The starting design is a minibinder of 63 residues, folded into two helices that both lie against a largely helical target, ADP-ribosylation factor-like protein 2-binding protein from Entelegynae spiders.

Target sequence: MATAEEDIVCISNNDCQFDTVIGYIEDIIIDPSFSKLQHNFMEKHYEKFEECEENKLEYINVFNAYTELIEKHIEASLLKRIPGFSMKEFLKDIANKQTELDGDVFDILVSFTDFISFKEMFLDYKAAKEGRTPDLSINCSKNG

Starting binder sequence: SEEEEEIIEEIRETARFRRANLSIIIRYVRENGPPSEEMKRRIRFVMFLFNIQLRVLRRRLNQ

This is the structural model for those sequences.
């Protein structure tokens, strides 16, 4: 009854749906309403971003608010094109297809941070040996 | 052209936005340790969208 149909449906629908959703996302991002949403968000929160190190918790709250705003916009736009679209299932598909990239991305971020810290420490050592206060030790910059 | 200048400015704005988000994430991880699975999901999705956005803008510029 369903054996051949189940096998075909599982393989074909997964790949076709994912590529179809990606194509729609490209269309959503090109539409001026998306850029306007991003611009309005920046204008609302932009001053918080320019303030140096002042409120770390506020920064992550702004990131989370942006993520929520964009997820809702994309989900609403996709539902207009695909009745019954499930954002939850799509996010699982992204995770499955990007598992290799996710590990590499976070490893790269950590390595880049470690490299920068190592480089800055070396430059600080050099400056101290030469009798200069390194400008790279800008933690005091908020004093003036 | 004016159209090309608009696309270039949109690329700059998008890149600036991506840098701001990465800066927040890097600072958060540095101070709080590895991100939770939910935070990783959010980061993954946001970076996925930036990648698509920049790709589309670059395609339009090369037209």

The binder's first helix rests F17, N21, I24, I25 and Y28 on a stretch of the target that includes M42, F49, I60, F63 and Y66. Its second helix sets F45, F48 and I52 against nonpolar target residues such as I22, I25, M87 and I94. Salt bridges link the binder's E31, R41, R44 and R59 to the target's K56, E71, D102 and E26, respectively.

All structures and outcomes here are computer predictions, not measurements of binding. Each design is compared with the baseline, the best design up to that point. Mutated positions always belong to the binder, and the residues they touch belong to the target.

## Position 23

What happens with S to G at position 23, where the serine has no steady contact with the target?

The mutation is predicted to be tolerated, and the baseline stays. Glycine makes no steady contact either, and the binder's F17 slips away from the target's Q38. Glycine tends to loosen helices, but no net cost shows here.

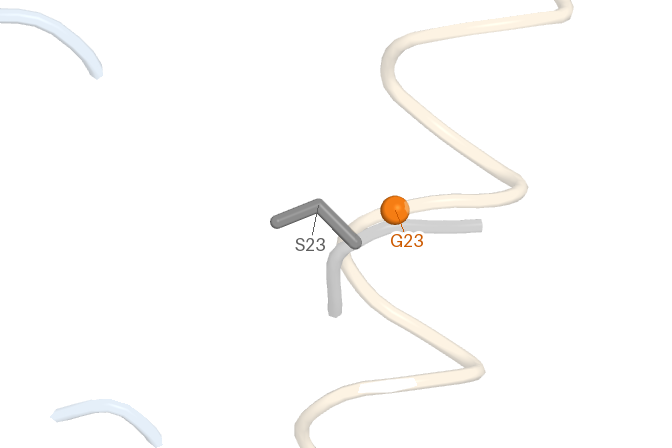
S to G at position 23, with no target residue near enough to draw; close-ups show the old side chain in gray, the new one in orange and target residues in blue. Throughout, dashed lines are the polar contacts of just the one model drawn; some don't hold up in repeat predictions, and the text doesn't count them.

## Position 42

R42 lies against the target's F63 and T67. How does R to K at position 42 fare?

The design ranks about level and is not kept. Lysine holds on to T67 and hydrogen-bonds to N64, but gives up F63, while the binder's F17 loses Q38. The gain and losses may cancel.

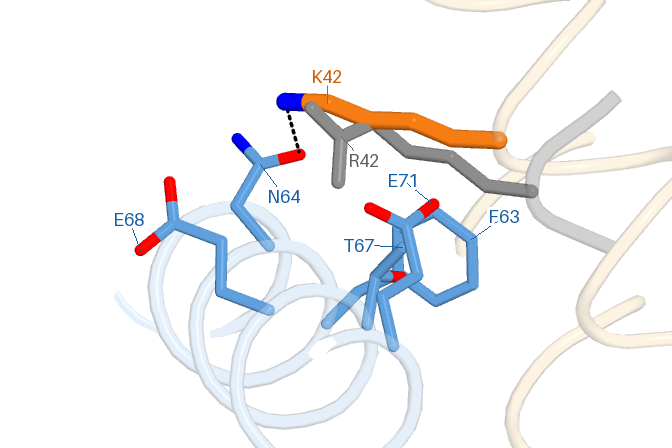
R to K at position 42, beside target F63, N64, T67, E68 and E71.

## Positions 41 and 48

R41 pairs with the target's E71 and leans on L91, while F48 touches I22 and I94. What follows from R to N at position 41 and F to E at position 48?

This design ranks lower, with no reliable placement on the target. Losing a salt bridge and putting a charge among nonpolar side chains are both plausible causes.

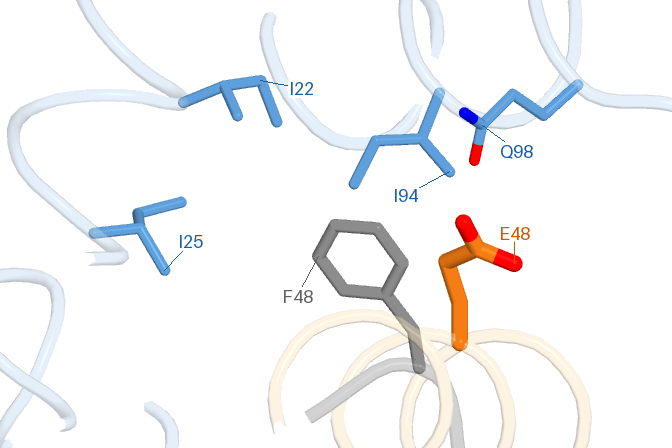
F to E at position 48, among target I22, I25, I94 and Q98.

## Positions 44 and 50

What about R to E at position 44, with F to L at position 50? The arginine runs along the target's I94 and A95 and pairs with D102, and the phenylalanine meets Y66.

The pair is predicted to be damaging, and the binding pose becomes uncertain. Glutamate could repel D102, and leucine offers Y66 no aromatic ring, but the effects cannot be separated.

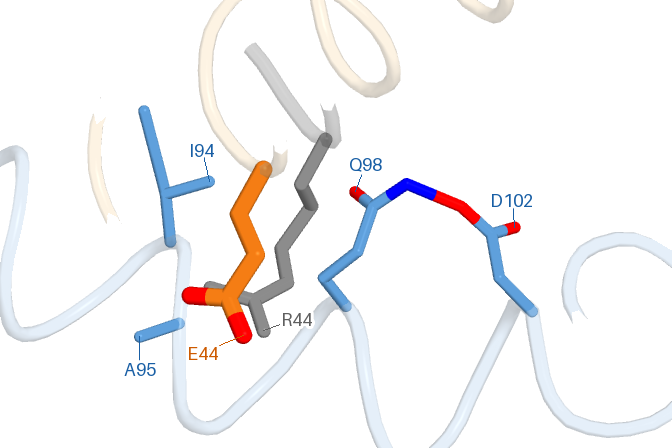
R to E at position 44, near target I94, A95, Q98 and D102.

## Positions 27, 39 and 49

R27 grazes the target's K56, M39 rests on I60 and F63, and L49 only brushes I25, I29, I70 and I74. What comes of R to N at position 27, M to I at position 39 and L to I at position 49?

The design ranks higher and becomes the baseline. N27 and I39 have no steady contacts, but I49 settles against the target's I70. The binder's F45 also reaches I70, and R42 hydrogen-bonds to the backbone of target N64. Isoleucine's branching may fit this nonpolar hollow better, though the credit belongs to the whole set.

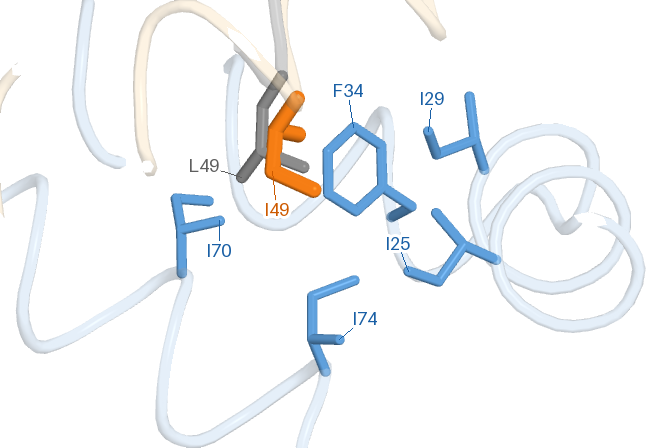
L to I at position 49, facing target I25, I29, F34, I70 and I74.

## Position 42 on the new baseline

R42 now combines contact with the target's F63 and T67 with its bond to the N64 backbone. What does R to K at position 42 do in this setting?

Here it is predicted to be advantageous, and it is carried forward. Lysine hydrogen-bonds to N64 while keeping both T67 and F63. Retaining F63 may be why a previously neutral mutation now helps: a substitution's value can depend on its surroundings.

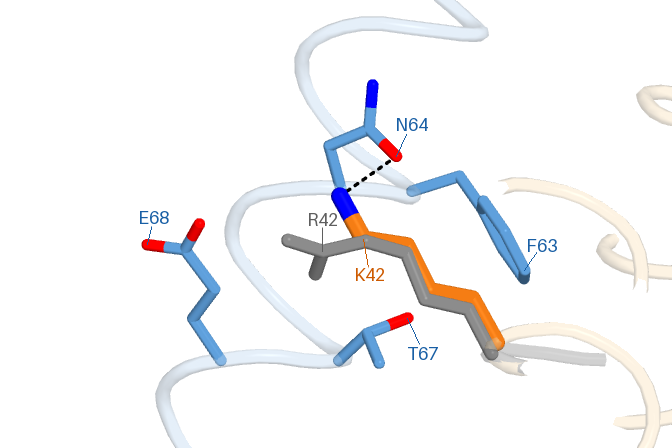
R to K at position 42, with target F63, N64, T67 and E68.

## Positions 30 and 46

How does the binder respond to R to Q at position 30 and V to E at position 46? R30 touches the target's T113, and V46 nestles against F63, Y66 and T67.

It ranks far lower, and its pose shifts. Q30 has no steady partner. E46 keeps the valine's neighbours, but the binder's F48, I49 and F50 lose the target's F18, I70 and Y66, respectively. A likely cause is the cost of stripping water from a carboxylate to set it against aromatic rings.

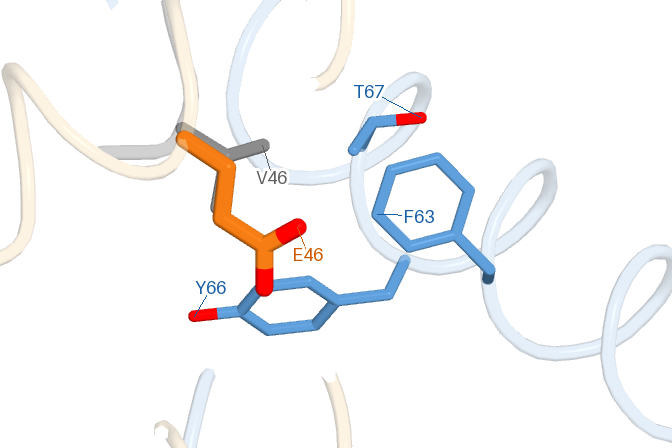
V to E at position 46, against target F63, Y66 and T67.

## Positions 20, 42 and 53

A20 has no steady contact, K42 holds the target's F63, N64 and T67, and Q53 touches I29 and hydrogen-bonds to Q38. What results from A to L at position 20, K to Q at position 42 and Q to R at position 53?

The combination is predicted to be severely damaging, and no dependable pose emerges. The larger residues at 20 and 53 may crowd the interface, or glutamine may be a poor substitute for lysine.

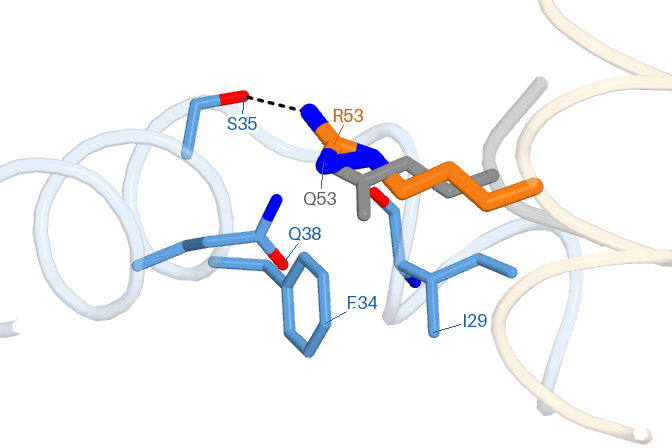
Q to R at position 53, near target I29, F34, S35 and Q38.

## Positions 41 and 49

With R41 on the target's E71 and L91, and I49 on I70, what is the effect of R to D at position 41 and I to V at position 49?

The design falls far below the baseline and cannot be placed with confidence. Aspartate would face the like charge of E71, and valine would fill less of the hollow. Both replacements of R41 accompany a lower rank, which suggests that the arginine matters, although neither is made alone.

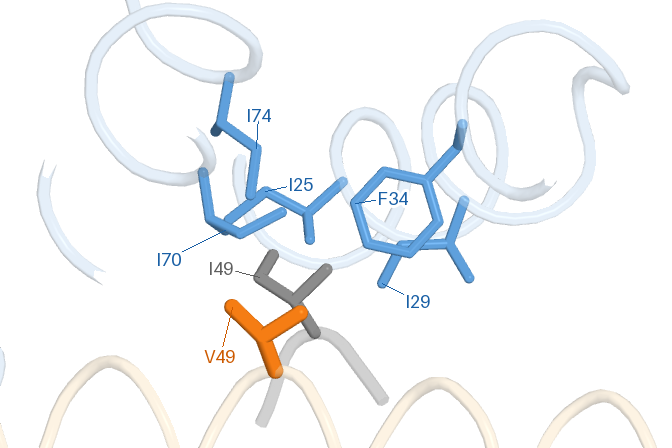
I to V at position 49, with target I25, I29, F34, I70 and I74.

## Positions 9 and 16

Neither E9 nor R16 touches the target steadily. Where do E to R at position 9 and R to I at position 16 leave the design?

It ranks higher, and both mutations join the baseline. R9 remains without a steady contact, while I16 meets the target's M121. Extending the first helix's nonpolar face is a plausible explanation, though an indirect effect of R9 remains possible.

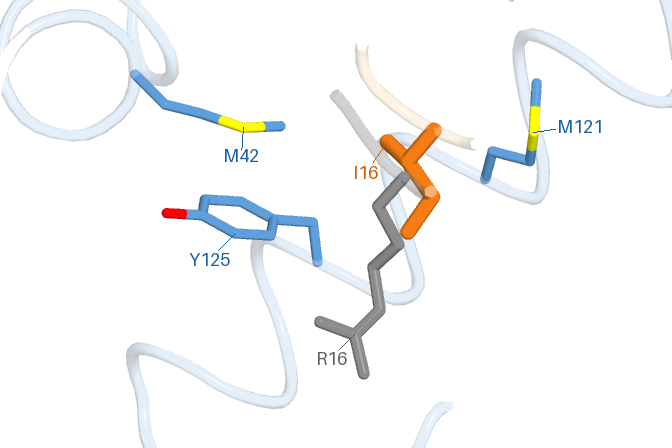
R to I at position 16, near target M42, M121 and Y125.

## Positions 21 and 26

N21 rests on the target's F63, and I26 on L109. What do N to I at position 21 and I to A at position 26 bring?

Together they are predicted to be advantageous, giving a new baseline. I21 touches Y66 as well as F63, and A26 adds F112 to L109. The binder's R30 bonds to the backbone of target F112 and F17 regains Q38, while L22 loses L109 and I24 loses I60. Isoleucine probably suits the aromatic patch better than a polar amide does, and alanine may let the helix approach the target's loop at F112.

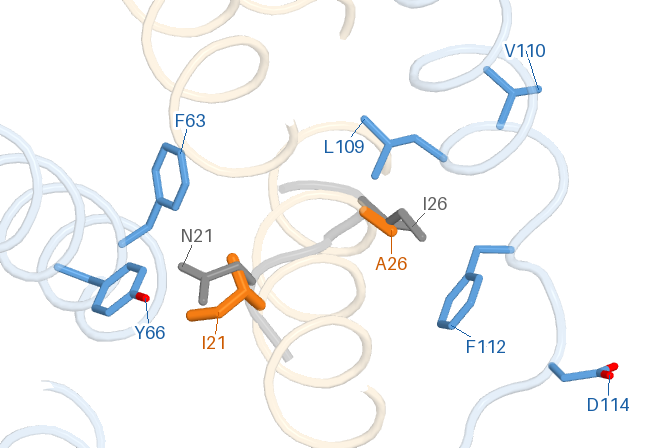
N to I at position 21 and I to A at position 26, with target F63, Y66, L109 and F112.

## Positions 48 and 55

F48 now touches the target's F18, I22, I94 and Q98, while R55 skims I22 and E26. How do F to L at position 48 and R to H at position 55 compare?

They are predicted to be tolerated, leaving the baseline unchanged. L48 retains only I94, and H55 just grazes E26. The binder's A26 loses L109 and R30 loses its backbone bond, but R44 gains the target's Q98 and I52 gains E26. A smaller nonpolar residue seems workable at 48, perhaps because its neighbours compensate.

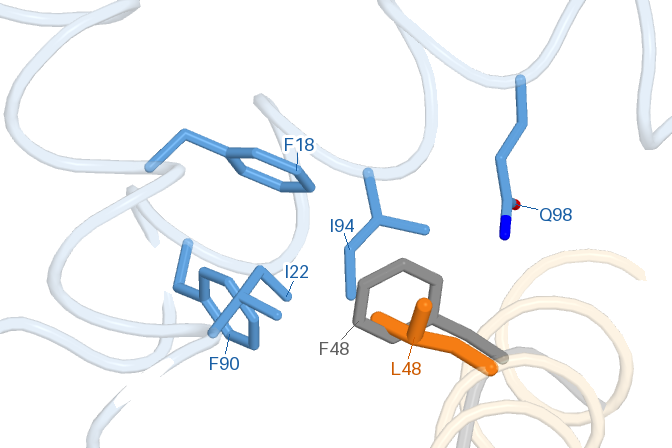
F to L at position 48, among target F18, I22, F90, I94 and Q98.

## Positions 21, 42 and 53

I21 touches the target's F63 and Y66, K42 holds F63, N64 and T67, and Q53 lies on I29 and F34 while bonding to Q38. What happens with I to L at position 21, K to R at position 42 and Q to E at position 53?

The design ranks much lower. L21 loses Y66, and E53 loses F34 and the Q38 bond. The binder's F17, R30 and E31 also shed contacts. R42 gains a salt bridge to the target's E68, and F48 and I52 find new partners, but these additions do not rescue the design. Arginine served at 42 in earlier baselines, so suspicion falls more on leucine's shape and on a charge beside nonpolar I29.

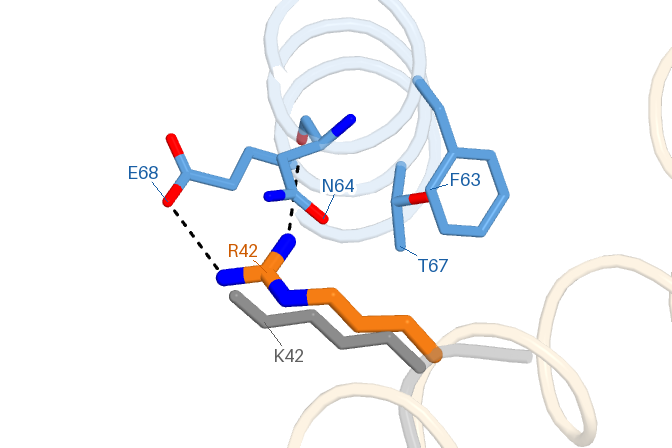
K to R at position 42, beside target F63, N64, T67 and E68.

## Positions 26 and 48

A26 sits against the target's L109 and F112, and F48 against F18, I22, I94 and Q98. What is the result of A to L at position 26 with F to L at position 48?

A large drop in rank follows, along with a shifted pose. L26 scarcely reaches F112, and L48 keeps I22 and I94. The binder's R19, R30 and P35 lose their holds on M121, F112 and F106, while F45 and I52 gain contacts. Since L48 is tolerated alongside H55, L26 is the likelier cause. Isoleucine occupied 26 in earlier baselines, so the trouble may be leucine's shape or a closer fit that now leaves less room.

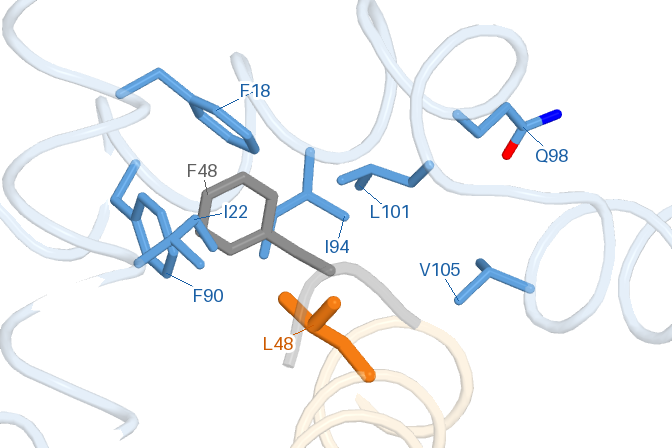
F to L at position 48, with target F18, I22, I94, Q98, L101 and V105.

## Positions 22 and 23

L22 brushes the target's L109, and S23 now lies against F112 and F118. How do L to M at position 22 and S to T at position 23 fare?

The rank hardly moves, and neither is adopted. M22 engages L109 and F112, and T23 touches F118 and M121, but the binder's I25 and A26 lose L109. Contact appears to be redistributed with no net benefit.

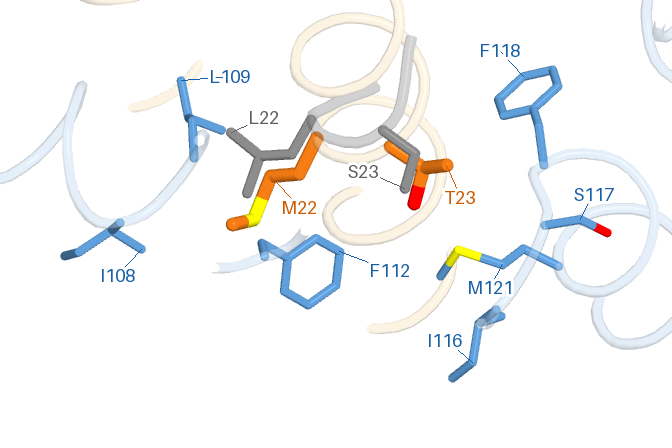
L to M at position 22 and S to T at position 23, near target L109, F112, F118 and M121.

## Positions 24 and 50

I24 is surrounded by the target's F49, Y59, V62 and F118, and F50 meets Y66. What follows from I to L at position 24 and F to M at position 50?

These mutations are predicted to be strongly damaging. L24 loses F118, M50 still touches Y66, and the binder's R30 loses its backbone bond. Such modest changes do not fully explain the drop. The pocket may need isoleucine's shape, or Y66 may prefer an aromatic partner.

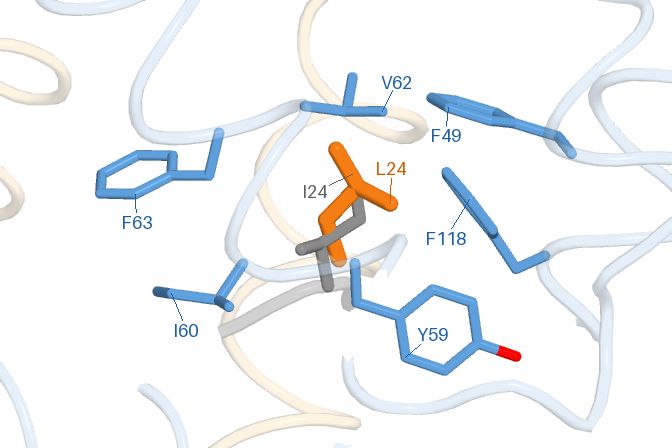
I to L at position 24, among target F49, Y59, V62, F63 and F118.

## Positions 24 and 49

What about I to D at position 24, with I to L at position 49? I24 fills the pocket of target F49, Y59, V62 and F118, and I49 contacts F34, I70 and I74.

The design ranks far lower, in a shifted pose. D24 hydrogen-bonds to the target's Y46 and keeps Y59 but leaves the rest of the pocket, and L49 only grazes its surroundings. The binder's A26, R30 and F45 lose contacts, despite gains that include a salt bridge from R19 to target D124. Leucine at 49 was workable at the start, so a charge in the nonpolar pocket is probably the larger problem.

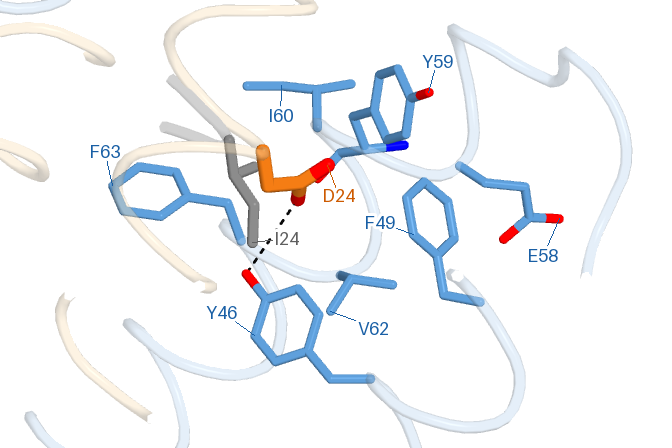
I to D at position 24, with target Y46, F49, Y59, V62 and F63.

## What the target favors

The best design is the baseline formed by the mutations at positions 21 and 26. It differs from the start by R9, I16, I21, A26, N27, I39, K42 and I49, ranks far higher, and has a confidently predicted interface.

Final binder sequence: SEEEEEIIREIRETAIFRRAILSIIANYVRENGPPSEEIKRKIRFVMFIFNIQLRVLRRRLNQ

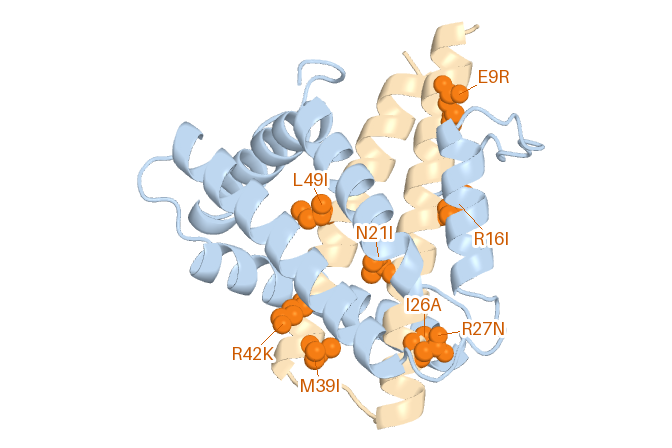
The whole final complex, with the target in pale blue, the binder in pale orange and side chains that differ from the start as orange spheres.

The predictions favor a broad nonpolar face on both helices. On the first, the binder's F17 and I21 meet the target's Y66, I24 fills the pocket by F49 and F118, and I16 extends the face, resting on Y125 in the final model. A small residue at 26 appears to suit the target's L109 and F112. On the second helix, the binder's V46 and F50 cover the target's Y66, F45 and I49 gather around I70, and position 48 takes a sizeable nonpolar group, with leucine tolerated in one setting.

The favored polar residues have specific partners: the binder's R41 with target E71, R44 with D102, K42 with N64, and Q53 with Q38. Positions 22, 23 and 55 appear more permissive.

The predictions argue against acidic residues at the nonpolar positions 24, 46 and 48, opposite the target's acids at 41 and 44, or in place of Q53. They also counsel care with conservative swaps, since designs with leucine at 21, 24 or 26, valine at 49, or leucine or methionine at 50 all rank lower. Each of those mutations comes with others, so these preferences remain inferences.